The surface that the binder covers on its target, a Fido domain-containing protein from the DPANN group, is mostly helical, with hydrophobic side chains bordered by charged and polar ones. The binder is a 68-residue miniprotein that meets it mainly through its first and third helices. All structures and binding changes here come from computer prediction, not from laboratory measurement.

Target sequence: MLEKNEVIKMKKNGIIILDKEEIIETNKIFNSGKLINESLDFLEAKIKAKKLRKDIKESIAAIACIYWNEIIINHPFIDGNKRTSVEVMLNFLHSNNFRIKCEMNSLIYMSLKIANKDIPQEKLIAWVLEKLEARK

Starting binder sequence: MKKKIKITEKQIEETIKMIKDFMKRNPELKKKGISERAIEYLLLKLLDDKVFDKEKIEEELKKLAKKN

Predicted complex (target, then binder):
């Protein structure tokens, strides 16, 4: 579990959103945090524009998959993009009082499917939603 | 954009099996407190670096255990 930051958190209709700085700090766990493109700015815009679903769990799953997919695909960092994508996705779920329940290798397997463009976005969302559990 | 060499599902499953089998043969590594998350991140790094050699994978798992 990551340490809670006391800084102001962004929200979208009651859902806590991780900002660009938090994503950069996450990459510093695995690499340098140095960006090689502008894709994190587009990622933030995509989440802010996202039309939410009526079910909060479905909206959480969809946004988690945006973080996971976009960081892997758009490669914002010099290195550590897959590990960062997973940690960012998990941190997003945790901040919103959810966790994903799956076997050790499942996140790895799905991350590689994302990188190979072998999984449609709606299937990724359904996979996450199936394994999503409220934390309390 | 130039596509990297595609890792097959069979290679992924074989690598995961190698890691699981190694951890079963070396239960003392689990007692050293290696988290499941740390193993997952190591696996992602190894696959990104295209490390498929069994001996090298096992060497990296031992290194991870020593850090704990």
């Amino acid at each position: 579990m990551l340490e809670k930051n006391e800084v102001i958190k962004m929200k979208k209709n009651g859902i806590i959103i991780l900002d660009k700085e938090e994503i950069i700090e996450t990459n510093k766990i695995f690499n340098s945090g140095k960006l090689i493109n502008e894709s994190l700015d587009f990622l933030e815009a995509k989440i802010k524009a996202k039309k939410l679903r009526k079910d909060i769990k479905e909206s959480i799953a969809a946004i988690a998959c945006i973080y996971w997919n976009e960081i892997i695909i758009n490669h914002p960092f010099i290195d550590g993009n897959k590990r960062t994508s997973v940690e960012v996705m998990l941190n997003f779920l945790h901040s919103n009082n959810f966790r994903i329940k799956c076997e050790m290798n499942s996140l790895i397997y799905m991350s590689l499917k994302i990188a190979n463009k072998d999984i449609p976005q709606e299937k990724l969302i359904a996979w996450v939603l199936e394994k999503l559990e409220a934390r309390k | 954009m130039k596509k990297k060499i595609k890792i097959t599902e069979k290679q992924i499953e074989e690598t995961i099996k190698m890691i699981k089998d190694f951890m079963k043969r070396n239960p003392e590594l689990k007692k050293k407190g290696i988290s499941e998350r740390a193993i997952e991140y190591l696996l992602l790094k190894l696959l990104d670096d295209k490390v498929f050699d069994k001996e090298k994978i096992e060497e990296e798992l031992k290194k991870l255990a020593k850090k704990n």

Each mutant is compared with the parent, the best design so far. Mutations are always in the binder.

The first mutation is Ile16Val, in helix 1, where the isoleucine rests against the target's Asn105. According to the prediction, this mutant binds about as well as the parent, which stays. Valine only grazes the target's Met104 and Asn105, so the lost carbon apparently contributes little.

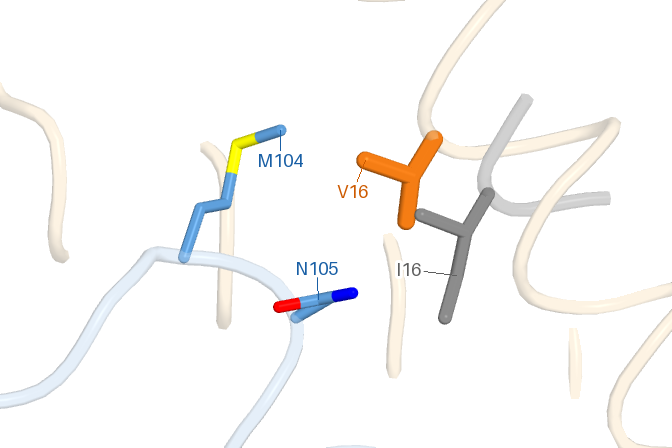
Ile16Val beside the target's Met104 and Asn105, with the old side chain gray, the new one orange and target residues blue. The close-ups each come from a single predicted structure, whose polar contacts are dashed; a bond that most other predictions lack is treated as absent in the text.

Asp48Ile replaces a helix 3 aspartate that forms a salt bridge with the target's Lys82. Carrying it, the binder is probably weaker than the parent. The mutant cannot be placed confidently on the target, so its contacts are unknown, but a hydrocarbon side chain has no way to pair with lysine's charge.

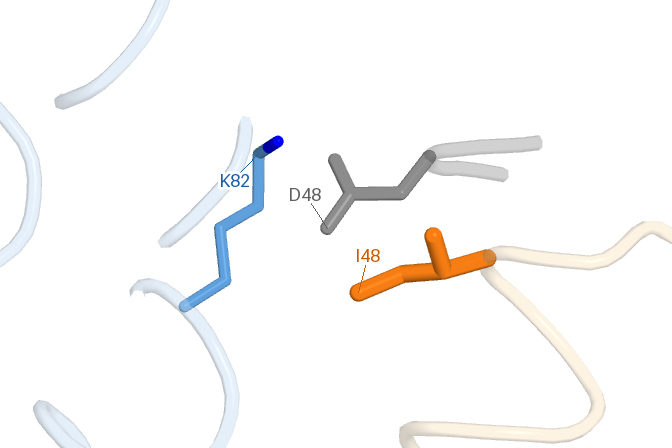
Asp48Ile with the target's Lys82.

Glu36Asp shortens a helix 3 residue that just brushes the target's Met104. Under this mutation, predicted binding is essentially unaffected, and the parent stays. The mutant's placement is uncertain, which leaves no contacts to interpret.

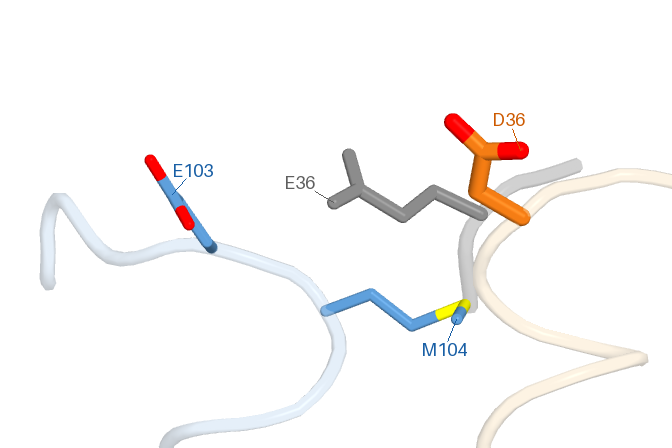
Glu36Asp near the target's Glu103 and Met104.

Ile12Leu alters a helix 1 residue lying against the target's Tyr109 and Leu112. Predicted binding after the swap is improved, and this mutant becomes the parent. Leucine keeps those partners and also reaches the target's Ile108. It branches farther from the backbone than isoleucine, which may fit this hydrophobic patch better. Elsewhere, the binder's Ile7, Ile16 and Leu44 gain packing, while Ile39 and Tyr41 lose some.

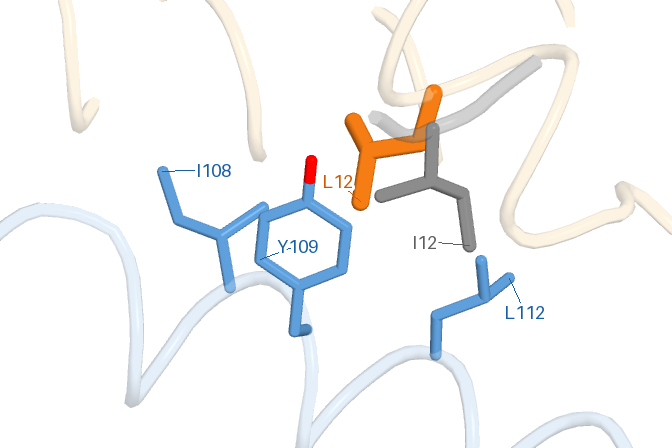
Ile12Leu against the target's Ile108, Tyr109 and Leu112.

Glu40Gly removes a helix 3 side chain that leans on the target's Ile108. The prediction has this mutant binding far better than the parent, which it replaces. Glycine hardly touches the target's Met104 and Ile108, but the binder's Tyr41 now packs against Glu87 and Met104, and Leu44 against Lys82. Glycine usually costs a helix some stability, yet here removing a bulky, charged group from a hydrophobic surface probably lets its neighbors settle closer.

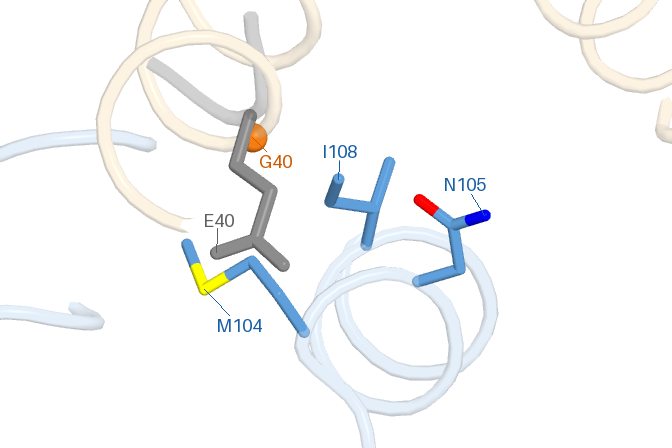
Glu40Gly facing the target's Met104, Asn105 and Ile108.

Lys66Glu reverses a charge in helix 4, at a position with no lasting target contact. With it, the binder is probably no different from the parent, which is kept. The glutamate also stays off the target, and small packing gains and losses in helix 3 seem to cancel.

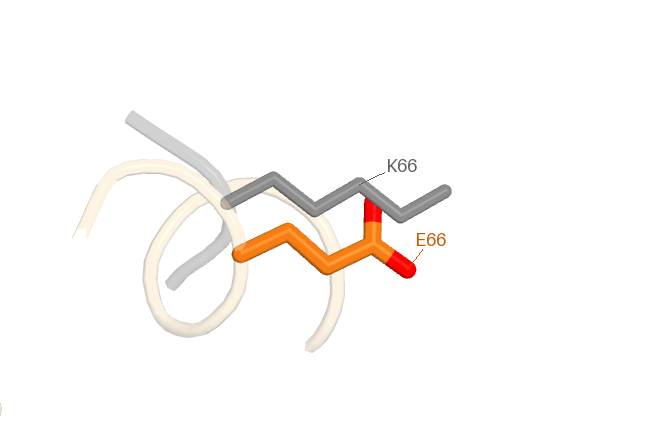
Lys66Glu, with no target residue close enough to draw.

Tyr41Arg exchanges a helix 3 ring that packs against the target's Phe30, Val86, Glu87 and Met104 and hydrogen-bonds to Glu87. Under this mutation, modelled binding is worse. Arginine makes a salt bridge with Glu87 but gives up the ring's packing, and the binder's Leu44 loses touch with Lys82. A charge pair evidently cannot replace a flat ring that satisfies hydrophobic and polar neighbors together.

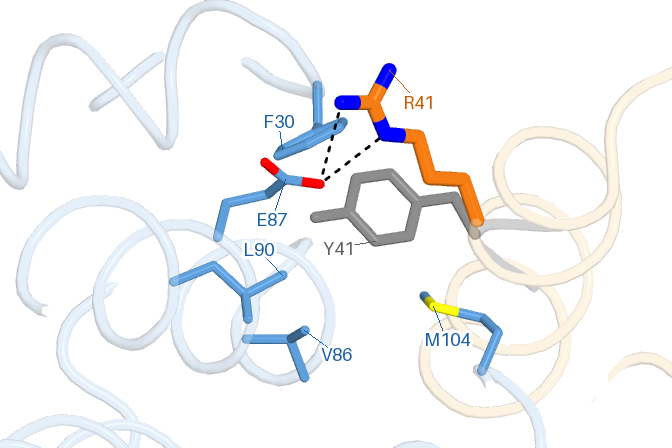
Tyr41Arg among the target's Phe30, Val86, Glu87, Leu90 and Met104.

Ile5Glu, Lys24Glu and Leu47Ile arrive together. Ile5, in the opening loop, and Lys24, in helix 1, have no stable hold on the target, while Leu47, in helix 3, lies against its Lys82. Binding is tentatively predicted to improve, and all three pass into the new parent. Neither glutamate engages the target, Ile47 still lies against Lys82, and the binder's Arg37 gains packing on Met104. These modest shifts do not reveal which mutation matters.

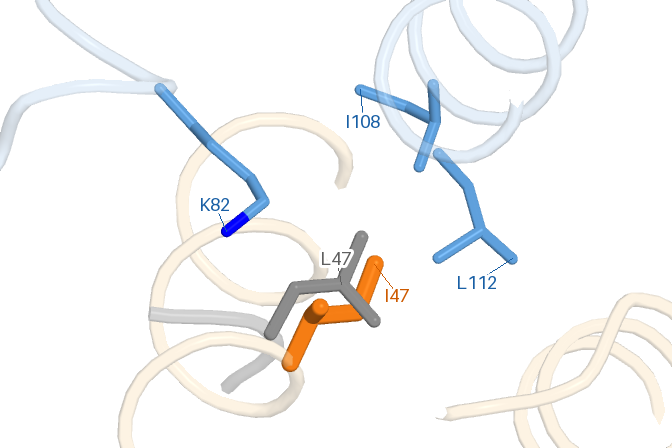
Leu47Ile near the target's Lys82, Ile108 and Leu112.

The next mutant combines Glu9Pro, Leu44Phe and Asp48Asn. Glu9, in helix 1, packs on the target's Tyr109 and pairs with Lys113. Leu44, in helix 3, sits among the target's Lys82, Arg83, Val86 and Ile108, and Asp48 pairs with Lys82 close to the like-charged Asp79. According to the prediction, this mutant binds far worse than the parent. Proline loses the salt bridge and scarcely meets Tyr109, phenylalanine adds Ser111 to leucine's partners, and asparagine hydrogen-bonds to Lys82. The binder's Ile7, Ile16 and Ile47 also lose contacts. Lost charge pairs, a disturbed helix and crowding could each contribute.

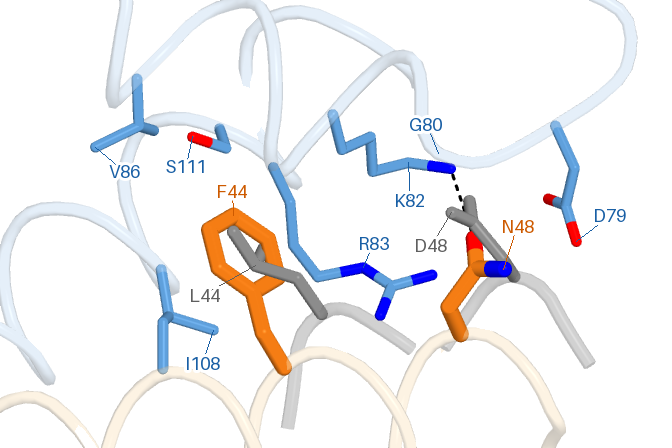
Leu44Phe and Asp48Asn with the target's Asp79, Gly80, Lys82, Arg83, Val86, Ile108 and Ser111.

Lys6Ser, Glu36Val and Arg37His also come as a set. Lys6, in the opening loop, packs on the target's Asn116 and hydrogen-bonds to its backbone. Glu36 skims the target's Met104, while Arg37 rests on it and pairs with Glu87. Carrying these, the binder is probably weaker than the parent. Val36 and His37 both pack on Met104, but the salt bridge is gone and Ser6 has no steady contact. The lost polar links may outweigh the added packing, though no single mutation can be blamed.

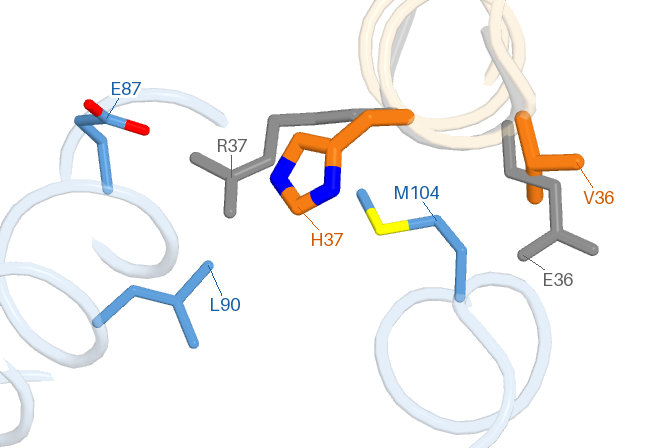
Arg37His and Glu36Val near the target's Glu87, Leu90 and Met104.

Lys56Ile changes a helix 4 residue that makes no regular contact with the target. Under it, computed binding is about the same, and the parent stays. Isoleucine likewise remains off the interface. The binder's Glu9 slips off Tyr109 and nears the target's Asp118, at no apparent cost.

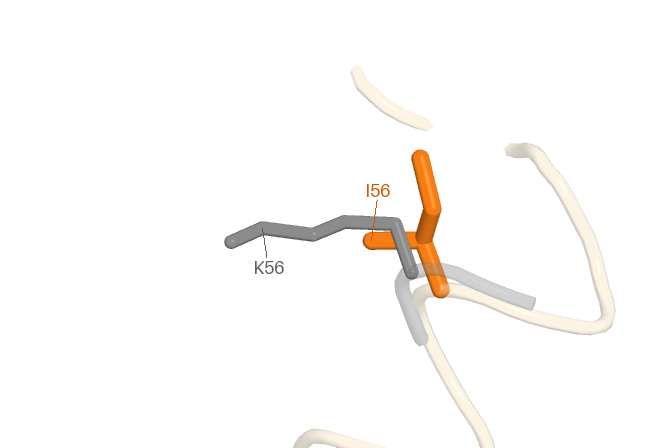
Lys56Ile, with no target residue within drawing range.

Lys50Gly falls in the loop after helix 3, where the lysine has no persistent target contact. Predicted binding after this mutation is greatly reduced. Glycine makes no steady contact either, but the binder's Arg37, Tyr41 and Lys45 lose their packing on Met104, Phe30 and Arg83, respectively. A more flexible loop may hold helix 3 less well, showing how a residue could matter without touching the target.

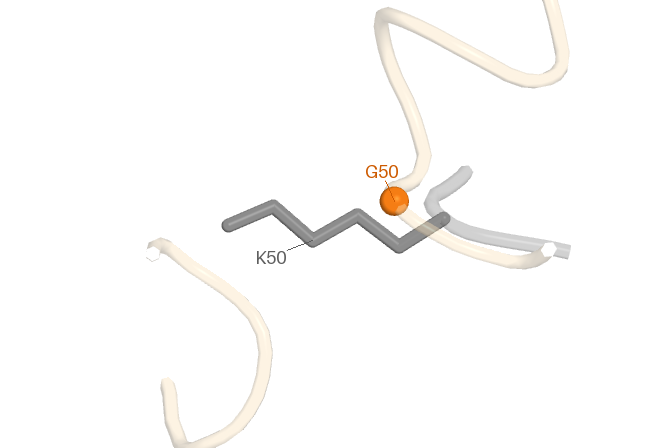
Lys50Gly, with no target residue near enough to show.

Glu36Asp returns on the current parent, where the glutamate still only brushes the target's Met104. The prediction puts this mutant level with the parent, which is retained. Aspartate makes the same glancing contact, suggesting that the length of this peripheral acid matters little.

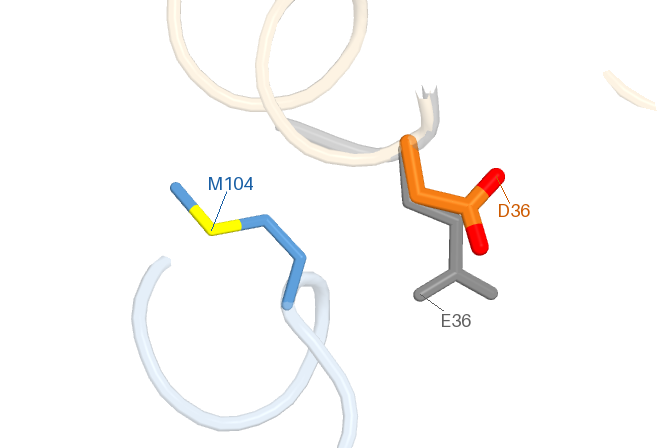
Glu36Asp beside the target's Met104.

Asp48Asn now comes alone, neutralizing the aspartate that pairs with the target's Lys82 near Asp79. With this mutation, the binder is probably weaker than the parent. A hydrogen bond replaces the salt bridge, and the binder's Ile47 loses its packing on Lys82. Taken with the isoleucine mutant, this suggests that attraction to Lys82 is worth more than relief from repulsion by Asp79.

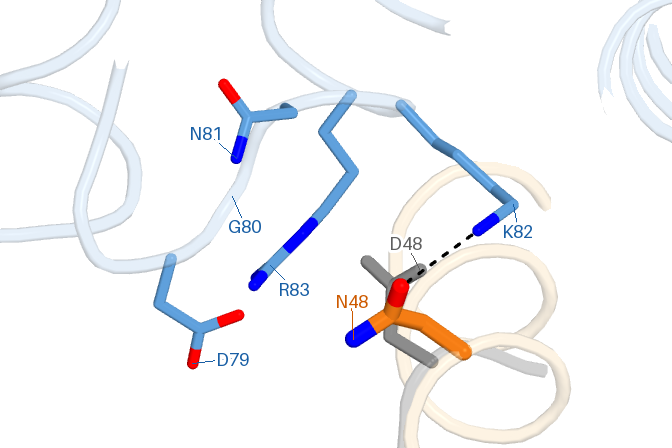
Asp48Asn with the target's Asp79, Gly80, Asn81, Lys82 and Arg83.

Ile7Met, Ile16His and Gly40Tyr form the next mutant. Ile7, in the opening loop, packs on the target's Leu112 and makes a backbone hydrogen bond to Asn116. Ile16 rests on the target's Asn105 and Tyr109, and Gly40 lightly meets Met104 and Ile108. Under these mutations, predicted binding is far worse, and no reliable arrangement of the complex emerges. A large ring where glycine seemed to make room is a plausible cause, but the other mutations may share the responsibility.

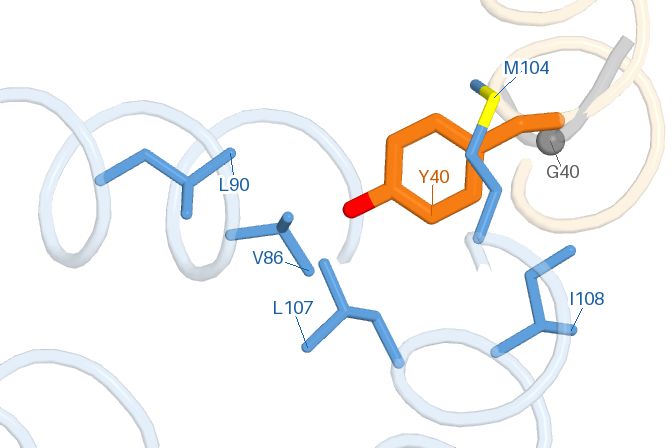
Gly40Tyr among the target's Val86, Leu90, Met104, Leu107 and Ile108.

Ile7Leu changes that same loop residue, which holds the target's Leu112 and Asn116, by itself. Binding is tentatively predicted to be reduced. Leucine preserves both the packing and the backbone hydrogen bond, so the contacts do not explain the loss.

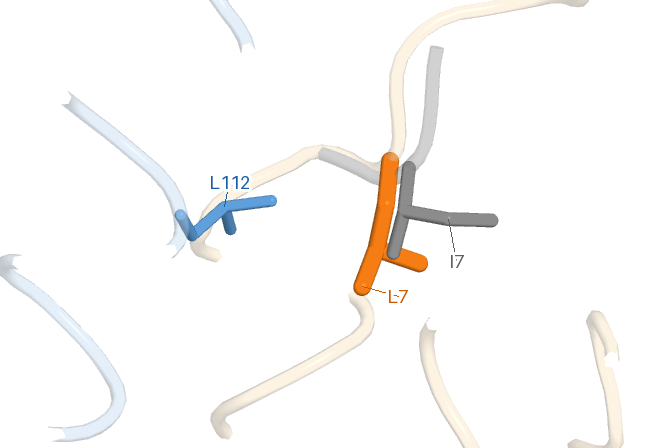
Ile7Leu against the target's Leu112.

The best design overall carries Ile5Glu, Ile12Leu, Lys24Glu, Glu40Gly and Leu47Ile. It is predicted to bind far better than the starting binder, with a confidently modelled interface.

Final binder sequence: MKKKEKITEKQLEETIKMIKDFMERNPELKKKGISERAIGYLLLKLIDDKVFDKEKIEEELKKLAKKN

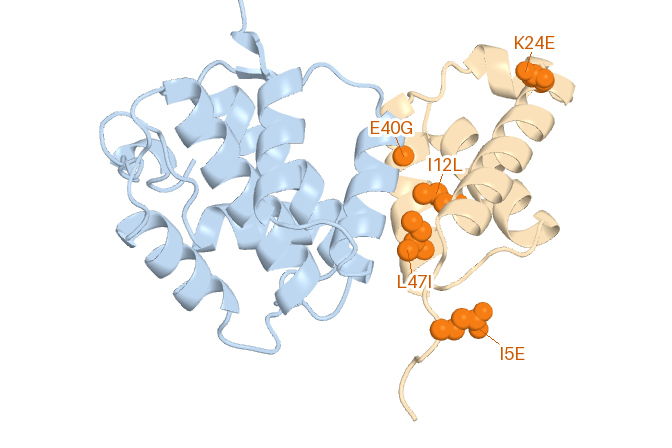
The whole final complex, with the target pale blue, the binder pale orange and side chains that differ from the start as orange spheres.

Against this target, the predictions favor hydrophobic cover for its Ile108, Tyr109 and Leu112, supplied by leucine at binder position 12 and isoleucine at 7, with isoleucine or valine at 16. On helix 3 they favor glycine at 40, beside a tyrosine at 41 that spans the target's Phe30, Val86, Glu87 and Met104, with Leu43, Leu44 and Ile47 completing the packing.

Around this core, the predictions favor an acid at 48 for the target's Lys82. The best design also keeps Glu9 for Lys113, Arg37 for Glu87 and Lys6 for Asn116, although these are changed only in combinations. The changes to avoid, by prediction, are neutralizing position 48, trading the ring at 41 for a charge, putting leucine at 7 or glycine at 50 and, less certainly, returning bulk to position 40.